Minibinder design against a uroporphyrinogen decarboxylase family protein

The target is a uroporphyrinogen decarboxylase family protein from Eubacteriales, possibly a single domain of it.

Target sequence: MQEYCCQRDQYLISEEMLSSLGIKASSIYENETTIARLAQAMGETTGTGYAILPFCHTVEAKALGADILPADAAAGPRPGRYVYETLSQIPLRSFVHTPEIQHLLAACQELHRTGNKVAFQITGPISMLSCLMDLSSLFRAWRKQPDAVSAFLEQLVPLMLEYVGAICCAGADAISYADPAGTGTILGPRYTEAILQLFTLPFLQAASEYCADRTALMVCPLTMADLTKTSAFPPGRAAANRLLCRCVKAPSKPLLH

Starting binder sequence: MDDITFERAMELLSKAIDEAGLDEDDEDVQEIIIDARFVFRYGGNGARVSKEVADKLSKKFVKKIEKLLGKGDTDLLEDFLDILRKFLN

Structure prediction before any mutation:
């Protein structure tokens, strides 16, 4: 049976689904009730037993100012144009209080309150950056100003932990971490090792402590493969015990225990 | 793109780099390798970025290949470019 992979696969928000629910693609993230209905429909389509949100890897970037085109018949939400030319232009600050993130959190809370299991997807740094700026410019900055990239990755950790905390408080049963553009299968060993040391490992370790026994922390298989190859992993028993090796899966196989 | 086709494409690219006498540790060569992986695995087919961005990424990638490796001057590079063209269409 086919295993879902966030790098190669994506959830498509079909025009049929939107039409049957009376939802405009451009308005999905403006209303928590709309988000909750789509999350249930996506969960039914996948057969995972979870209401799944936010159906994309673009909401964090949009909260930081990315130009995100809505889903259509051919694709999910995606960058339309790159708003920032340099890393330093990106307003790296708390984003949990932005309107769309608040609607997502409210939808998660509504789903939880009404008895649904909720899987909440979050996006790692390279996929986030791929929505904000040209990745060629990122790699040039990495070569010329590696300390600036390192500082960005390190500063993102507490911001993403704040988001994890908010998601847990909203009642998510699972958090699914992926960085589809930012795994070793794309970046190669050098950049991957730097990302794992500066962001992925410290973030996942701290996130697993926030999630505790209530919220499962699922990690994309490609990220898990990268983690198992680095000498820093597993640094602690708590992180290993909390990390699940799956993204939200295709319908043929249960995603969580 | 399936894993078998991807592995073949990246093997062809690697061999074309070697045949051109280029050092894989070179930053420009590493950029091409990463660009190829990104195009094939994430952004190049319009599923993860807008069609406009995907077209720009693909054209930019092809120009980098031509500048560094030539325009299909060898059988290995021609085979790689054939896979790339089929994928982009």
């Amino acid at each position: 049976m086919q295993e879902y992979c966030c790098q190669r696969d994506q959830y498509l928000i079909s025009e049929e689904m939107l039409s049957s629910l009376g939802i405009k693609a451009s308005s999905i993230y403006e209303n928590e009730t709309t988000i909750a209905r789509l999350a249930q429909a996506m969960g039914e389509t996948t057969g995972t037993g979870y209401a799944i949100l936010p159906f994309c890897h673009t909401v964090e970037a949009k909260a930081l100012g990315a130009d995100i085109l809505p889903a259509d018949a051919a694709a999910g939400p995606r960058p339309g144009r790159y708003v920032y030319e340099t890393l330093s232009q990106i307003p790296l600050r708390s984003f949990v209080h932005t309107p769309e993130i608040q609607h997502l959190l409210a939808a998660c809370q509504e789903l939880h309150r009404t008895g649904n299991k909720v899987a909440f997807q979050i996006t790692g740094p390279i996929s986030m950056l791929s929505c904000l700026m040209d990745l060629s410019s990122l790699f040039r900055a990495w070569r010329k100003q590696p300390d600036a990239v390192s500082a960005f990755l390190e500063q993102l950790v507490p911001l993403m932990l704040e988001y994890v905390g908010a998601i847990c408080c909203a009642g998510a049963d699972a958090i699914s971490y992926a960085d589809p553009a930012g795994t070793g299968t794309i970046l190669g060993p050098r950049y991957t090792e730097a990302i794992l040391q500066l962001f992925t490992l410290p973030f996942l370790q701290a996130a697993s402590e926030y999630c505790a026994d209530r919220t499962a922390l699922m990690v994309c298989p490609l990220t898990m493969a990268d983690l198992t190859k680095t000498s820093a992993f597993p640094p602690g028993r708590a992180a290993a015990n909390r990390l699940l090796c799956r993204c939200v899966k295709a319908p043929s196989k249960p995603l969580l225990h | 793109m399936d894993d078998i086709t991807f592995e073949r494409a990246m093997e062809l690219l690697s061999k074309a780099i070697d045949e051109a006498g280029l050092d894989e540790d070179d930053e420009d060569v590493q950029e091409i390798i990463i660009d190829a992986r990104f195009v094939f695995r994430y952004g190049g087919n319009g599923a993860r970025v807008s069609k406009e961005v995907a077209d720009k990424l693909s054209k930019k990638f092809v120009k980098k290949i031509e500048k560094l490796l030539g325009k299909g001057d060898t059988d290995l590079l021609e085979d790689f470019l054939d896979i790339l063209r089929k994928f982009l269409n």

All structures here are computer models, and every effect on binding is a prediction drawn from them rather than a measurement.

If R41V is engineered into the starting binder, the target is predicted to find it a looser partner. In the binder's second helix, R41 lies against target Q7 and I186, close to the like charge of target R8. Valine keeps the packing and removes that charge, but binder R48 loses its hydrogen bond to the backbone of target D9. The long side chain may help seat the neighbouring loop. The starting design remains the current lead.

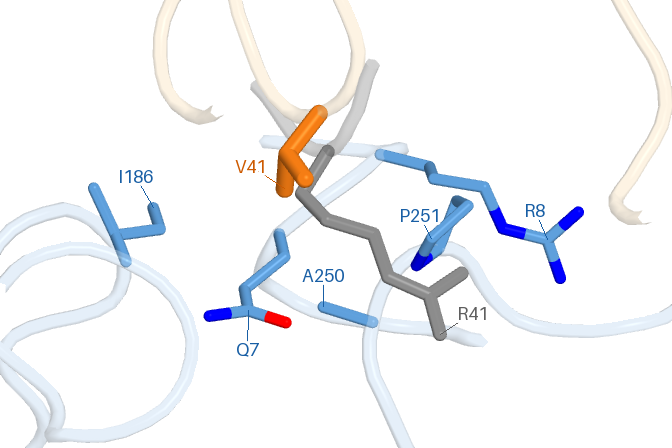
R41V beside target Q7, R8 and I186, with the old side chain gray, the new one orange and target residues blue. The close-ups each come from a single predicted structure, whose polar contacts are dashed; the text counts only contacts that most of the models share.

The predicted grip of the R37M variant on the target loosens sharply. R37, also in the second helix, rests against target I186 and hydrogen bonds to its backbone. Methionine offers a long, flexible chain but no hydrogen bond donor, and the model can no longer place the binder reliably. That suggests the arginine's polar tip is an anchor, and R37 stays.

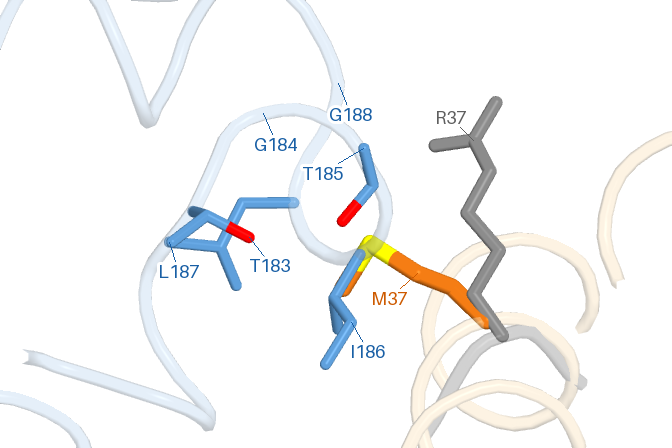
R37M, overlaid on the earlier design's pose, near target T185, I186 and L187.

The computed outcome for I34A with R48S, compared with the current lead, is a large loss. Binder I34, in the second helix, sits against a hydrophobic patch of target F139, L187 and Y191. The binder's loop residue R48 hydrogen bonds to the backbone of target C6 and D9 and leans on Q10. With both shortened, no dependable complex emerges. Either swap could be responsible, and neither is kept.

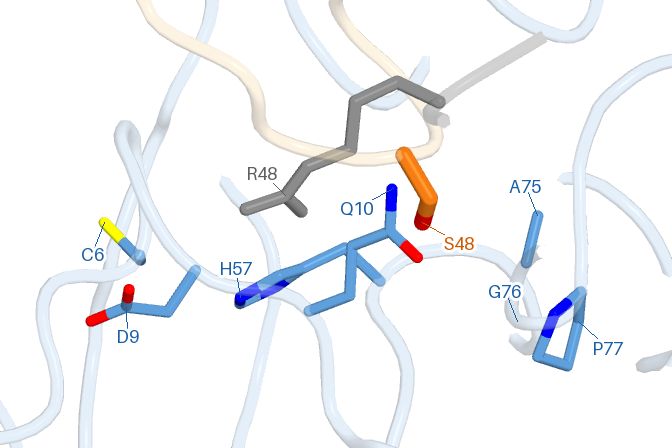
R48S near target C6, D9 and Q10.

The predicted binding call for D18K is a gain. This position in the binder's first helix has no lasting contact with the target as aspartate or as lysine, so the contacts do not explain the result. An indirect effect on the helix or on overall charge is possible. The D18K variant becomes the current lead.

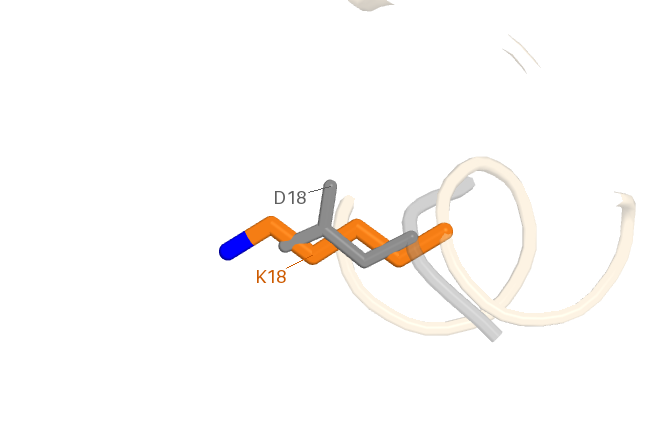
D18K, with no target residue close enough to be drawn.

With F38Y, the modelled hold on the target is essentially unchanged. In the current lead, second-helix F38 nestles among target S130, L135 and A181, while tyrosine keeps only L135. The added hydroxyl finds no hydrogen bond partner on the target, and the ring's remaining contact is apparently enough. The lead keeps F38.

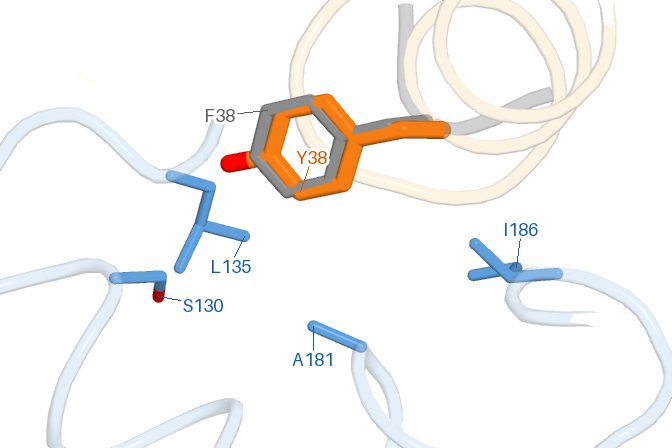
F38Y among target S130, L135, A181 and I186.

The V53L swap is predicted to help binding. Valine at this position in the binder's third helix touches only target Y82. Leucine reaches P79 as well, and binder L57 now also meets Y82, although binder E27 loses a salt bridge to target R190. The longer hydrophobic side chain probably fits better against the proline and tyrosine rings. This variant, carrying D18K and V53L, is now the current lead.

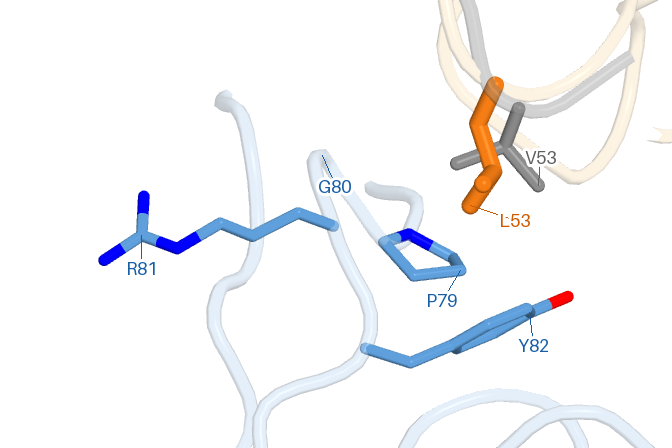
V53L beside target P79, G80, R81 and Y82.

If D28E is built into the current lead, the target is expected to find it much the same partner. Either acid at this second-helix position only grazes target R143. Nearby, binder E27 trades its salt bridge with R143 for one with target R190, and binder E31 gains contact with target F139. The rearrangement seems to be an even exchange, and D28 stays.

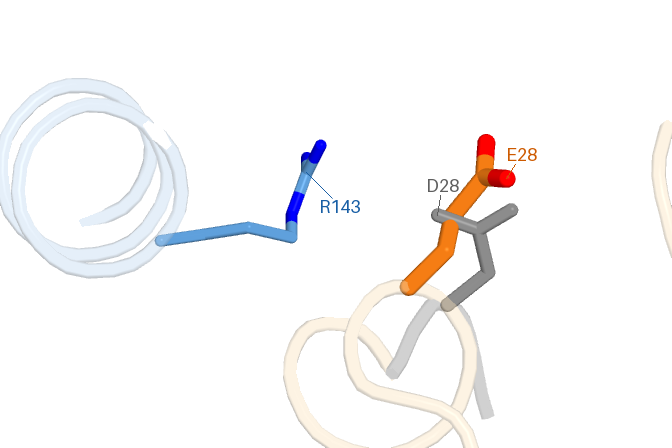
D28E near target R143.

The modelled grip of the variant combining K18R and K60F loosens greatly. Binder K18 has no regular partner on the target, whereas K60, in the third helix, forms a salt bridge with target D134. Phenylalanine cannot pair with that acid, and the variant has no trustworthy binding position. K60F is the likelier cause, but the swaps are not tested separately. Both are dropped.

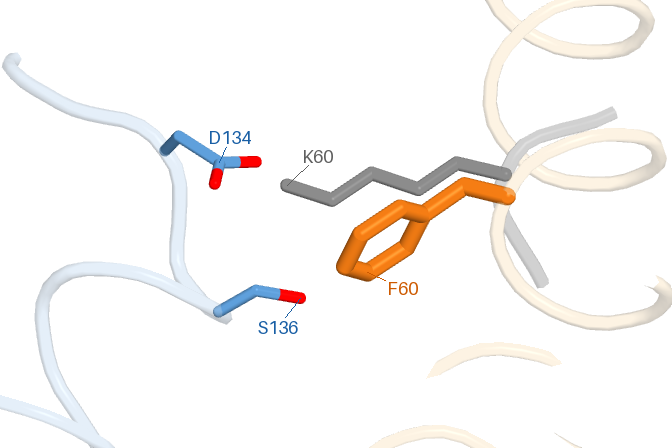
K60F near target D134 and S136.

The predicted outcome for E27L, set against the current lead, is a wash. Second-helix E27 both lies along target R143 and forms a salt bridge with it, and leucine keeps just the packing. Elsewhere, binder D3 gains a salt bridge to target R8, while binder R48 loses a hydrogen bond to the backbone of target Q7. The charge at position 27 looks dispensable, but the lead is unchanged.

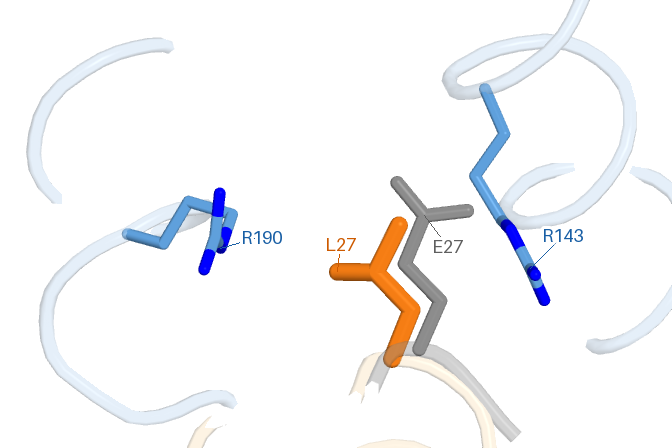
E27L near target R143 and R190.

The computed binding call for V49M is no real change. This binder loop position rests on target P79 with either side chain. Both are hydrophobic and suit the proline ring, and methionine's extra length finds no new partner. The current lead retains V49.

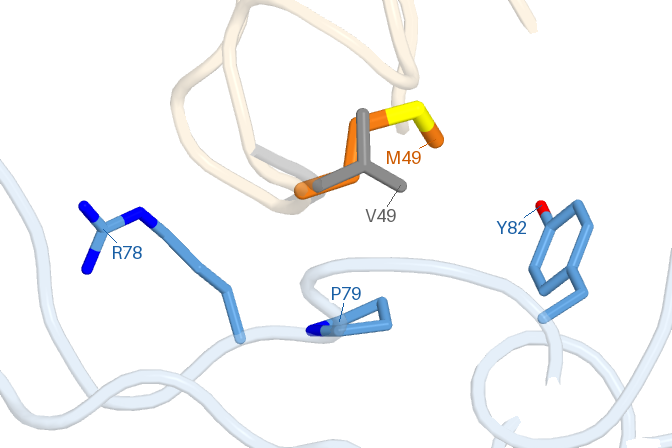
V49M beside target R78, P79 and Y82.

With S14I, the predicted hold on the target stays about the same. Neither serine nor isoleucine at this first-helix position makes a consistent target contact, so the added hydrophobic bulk appears to go unused. Binder R48 again loses its bond to the backbone of target Q7, at no evident cost. The swap is not carried forward.

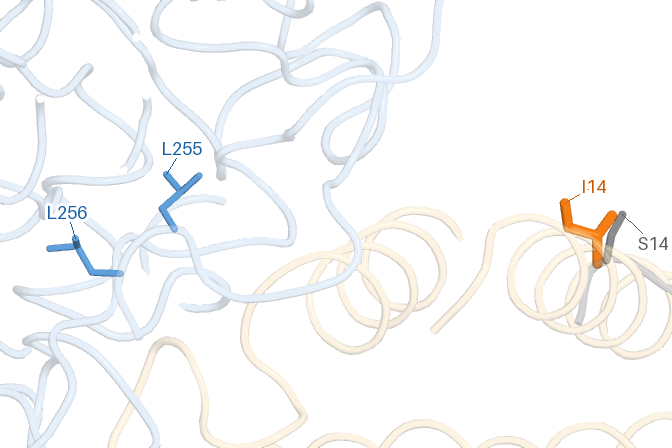
S14I near target L255 and L256.

The K18L swap is neutral for predicted binding. Like lysine, leucine here stays out of regular contact with the target. Since an uncharged residue does as well, the earlier gain may owe more to removing aspartate, a poor helix former, than to adding a positive charge. K18 stays.

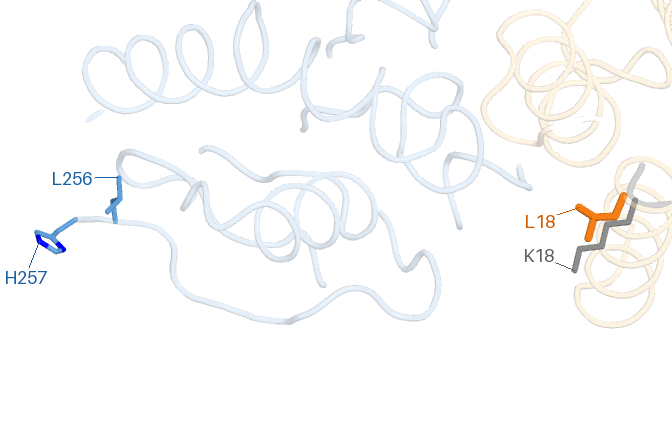
K18L near target L256 and H257.

If A47G and V49M are engineered in together, the target is predicted to find the binder a tighter partner. Both loop positions keep their contacts: the backbone of 47 hydrogen bonds to target Q10, and 49 rests on P79. Around them, the backbone of binder G46 also bonds to Q10, binder L53 reaches target G80, and binder D3 touches target A250. V49M alone is neutral on the same lead, which points to the glycine or to the combination. Glycine's flexibility may let the loop settle closer to Q10. Both swaps join the current lead.

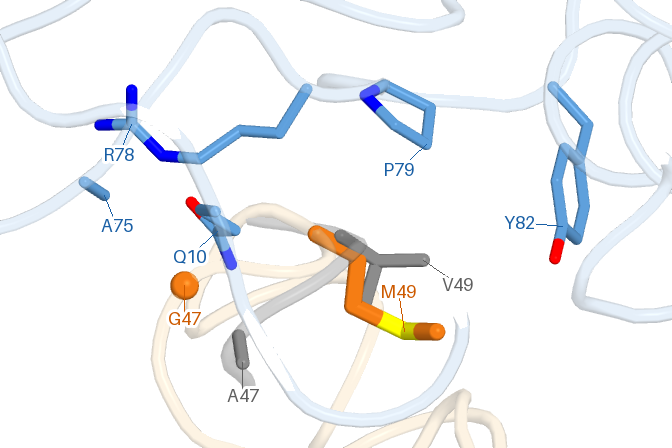
A47G and V49M near target Q10, A75, P79 and Y82.

The computed grip of the L53Q variant loosens markedly. Binder L53 now spans target P79, G80, R81 and Y82. Glutamine hydrogen bonds to the backbone of G80 but gives up the rest. Binder F38 gains target S130, while binder D3, Y42 and G47 lose their contacts with target A250, Q7 and Q10, respectively. A polar bond seems a poor substitute for hydrophobic coverage here, so L53 stays.

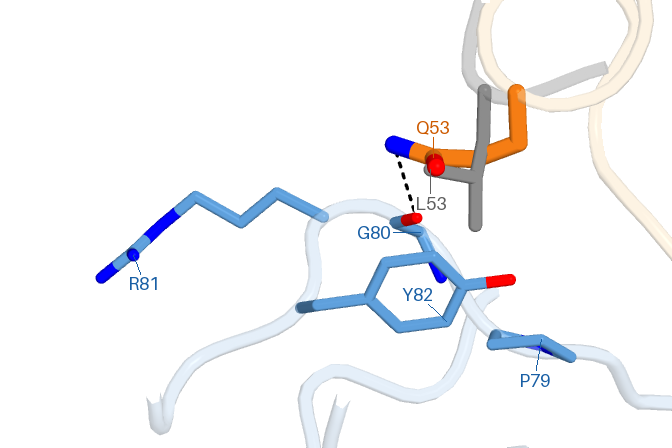
L53Q beside target P79, G80, R81 and Y82.

The predicted outcome for I34E with R37L, relative to the current lead, is a heavy loss. The first swap replaces the binder's hydrophobic contact with target F139, L187 and Y191 with a charge, and the second removes its hydrogen bond to the backbone of I186. The model finds no convincing way to dock this variant. Given the R37M result, losing the arginine could be enough, so the cost of I34E is unknown. Neither is kept.

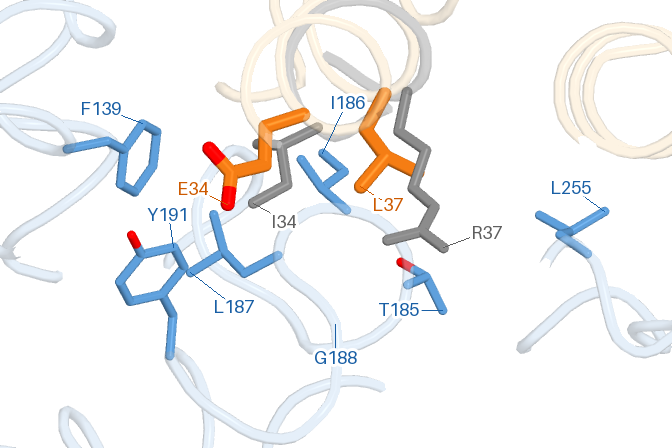
I34E and R37L, overlaid on the earlier design's pose, near target F139, I186, L187 and Y191.

The modelled binding call for E27L, this time on the lead carrying G47 and M49, is no change. Here binder E27 lies against target R143 without a salt bridge, and leucine does the same. Binder D3 slips away from target A250 with little apparent effect. The current lead keeps E27.

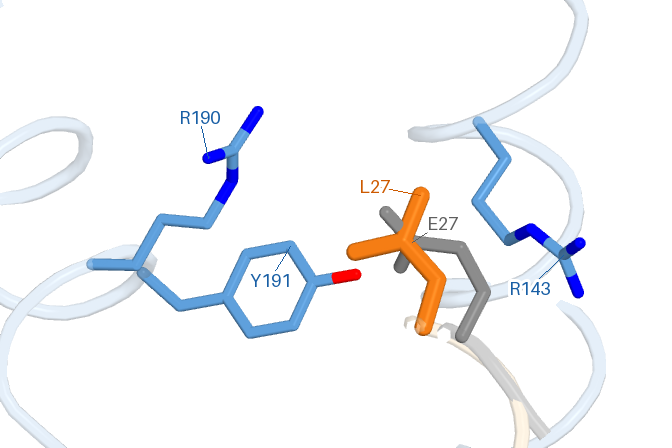
E27L near target R143, R190 and Y191.

The best design overall carries D18K, A47G, V49M and V53L. It is predicted to bind far better than the starting design, and its interface is modelled with confidence.

Final binder sequence: MDDITFERAMELLSKAIKEAGLDEDDEDVQEIIIDARFVFRYGGNGGRMSKELADKLSKKFVKKIEKLLGKGDTDLLEDFLDILRKFLN

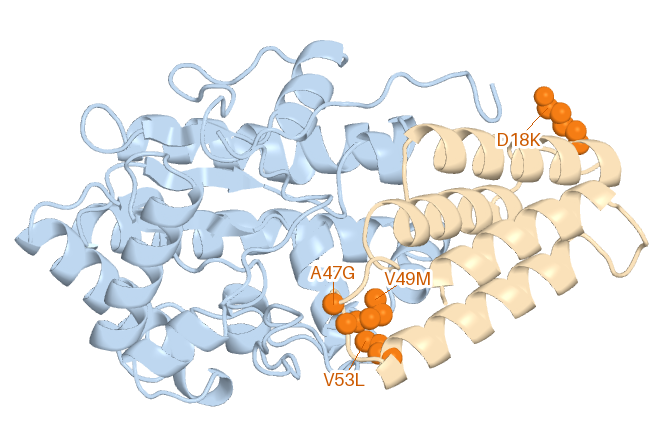
The final complex, with the target pale blue, the binder pale orange and side chains that differ from the start as orange spheres.

The predictions favor a binder whose second helix offers arginine at 37 for the backbone of target I186, arginine over valine at 41, and an aromatic ring at 38 against target L135. In the third helix, they favor leucine at 53 across target P79 to Y82, ahead of the shorter valine and well ahead of polar glutamine. In the loop, they favor glycine at 47 by target Q10, together with methionine at 49 on P79.

Binder I34 on the F139, L187 and Y191 patch, R48 on the target backbone from C6 to D9, and K60 opposite target D134 also look worth keeping, though each is changed only in a paired swap. Binder positions 14, 27 and 28 tolerate the swaps tried, and position 18 does better with lysine or leucine than with aspartate. The clearest things to avoid are a nonpolar side chain at 37 and a polar one at 53.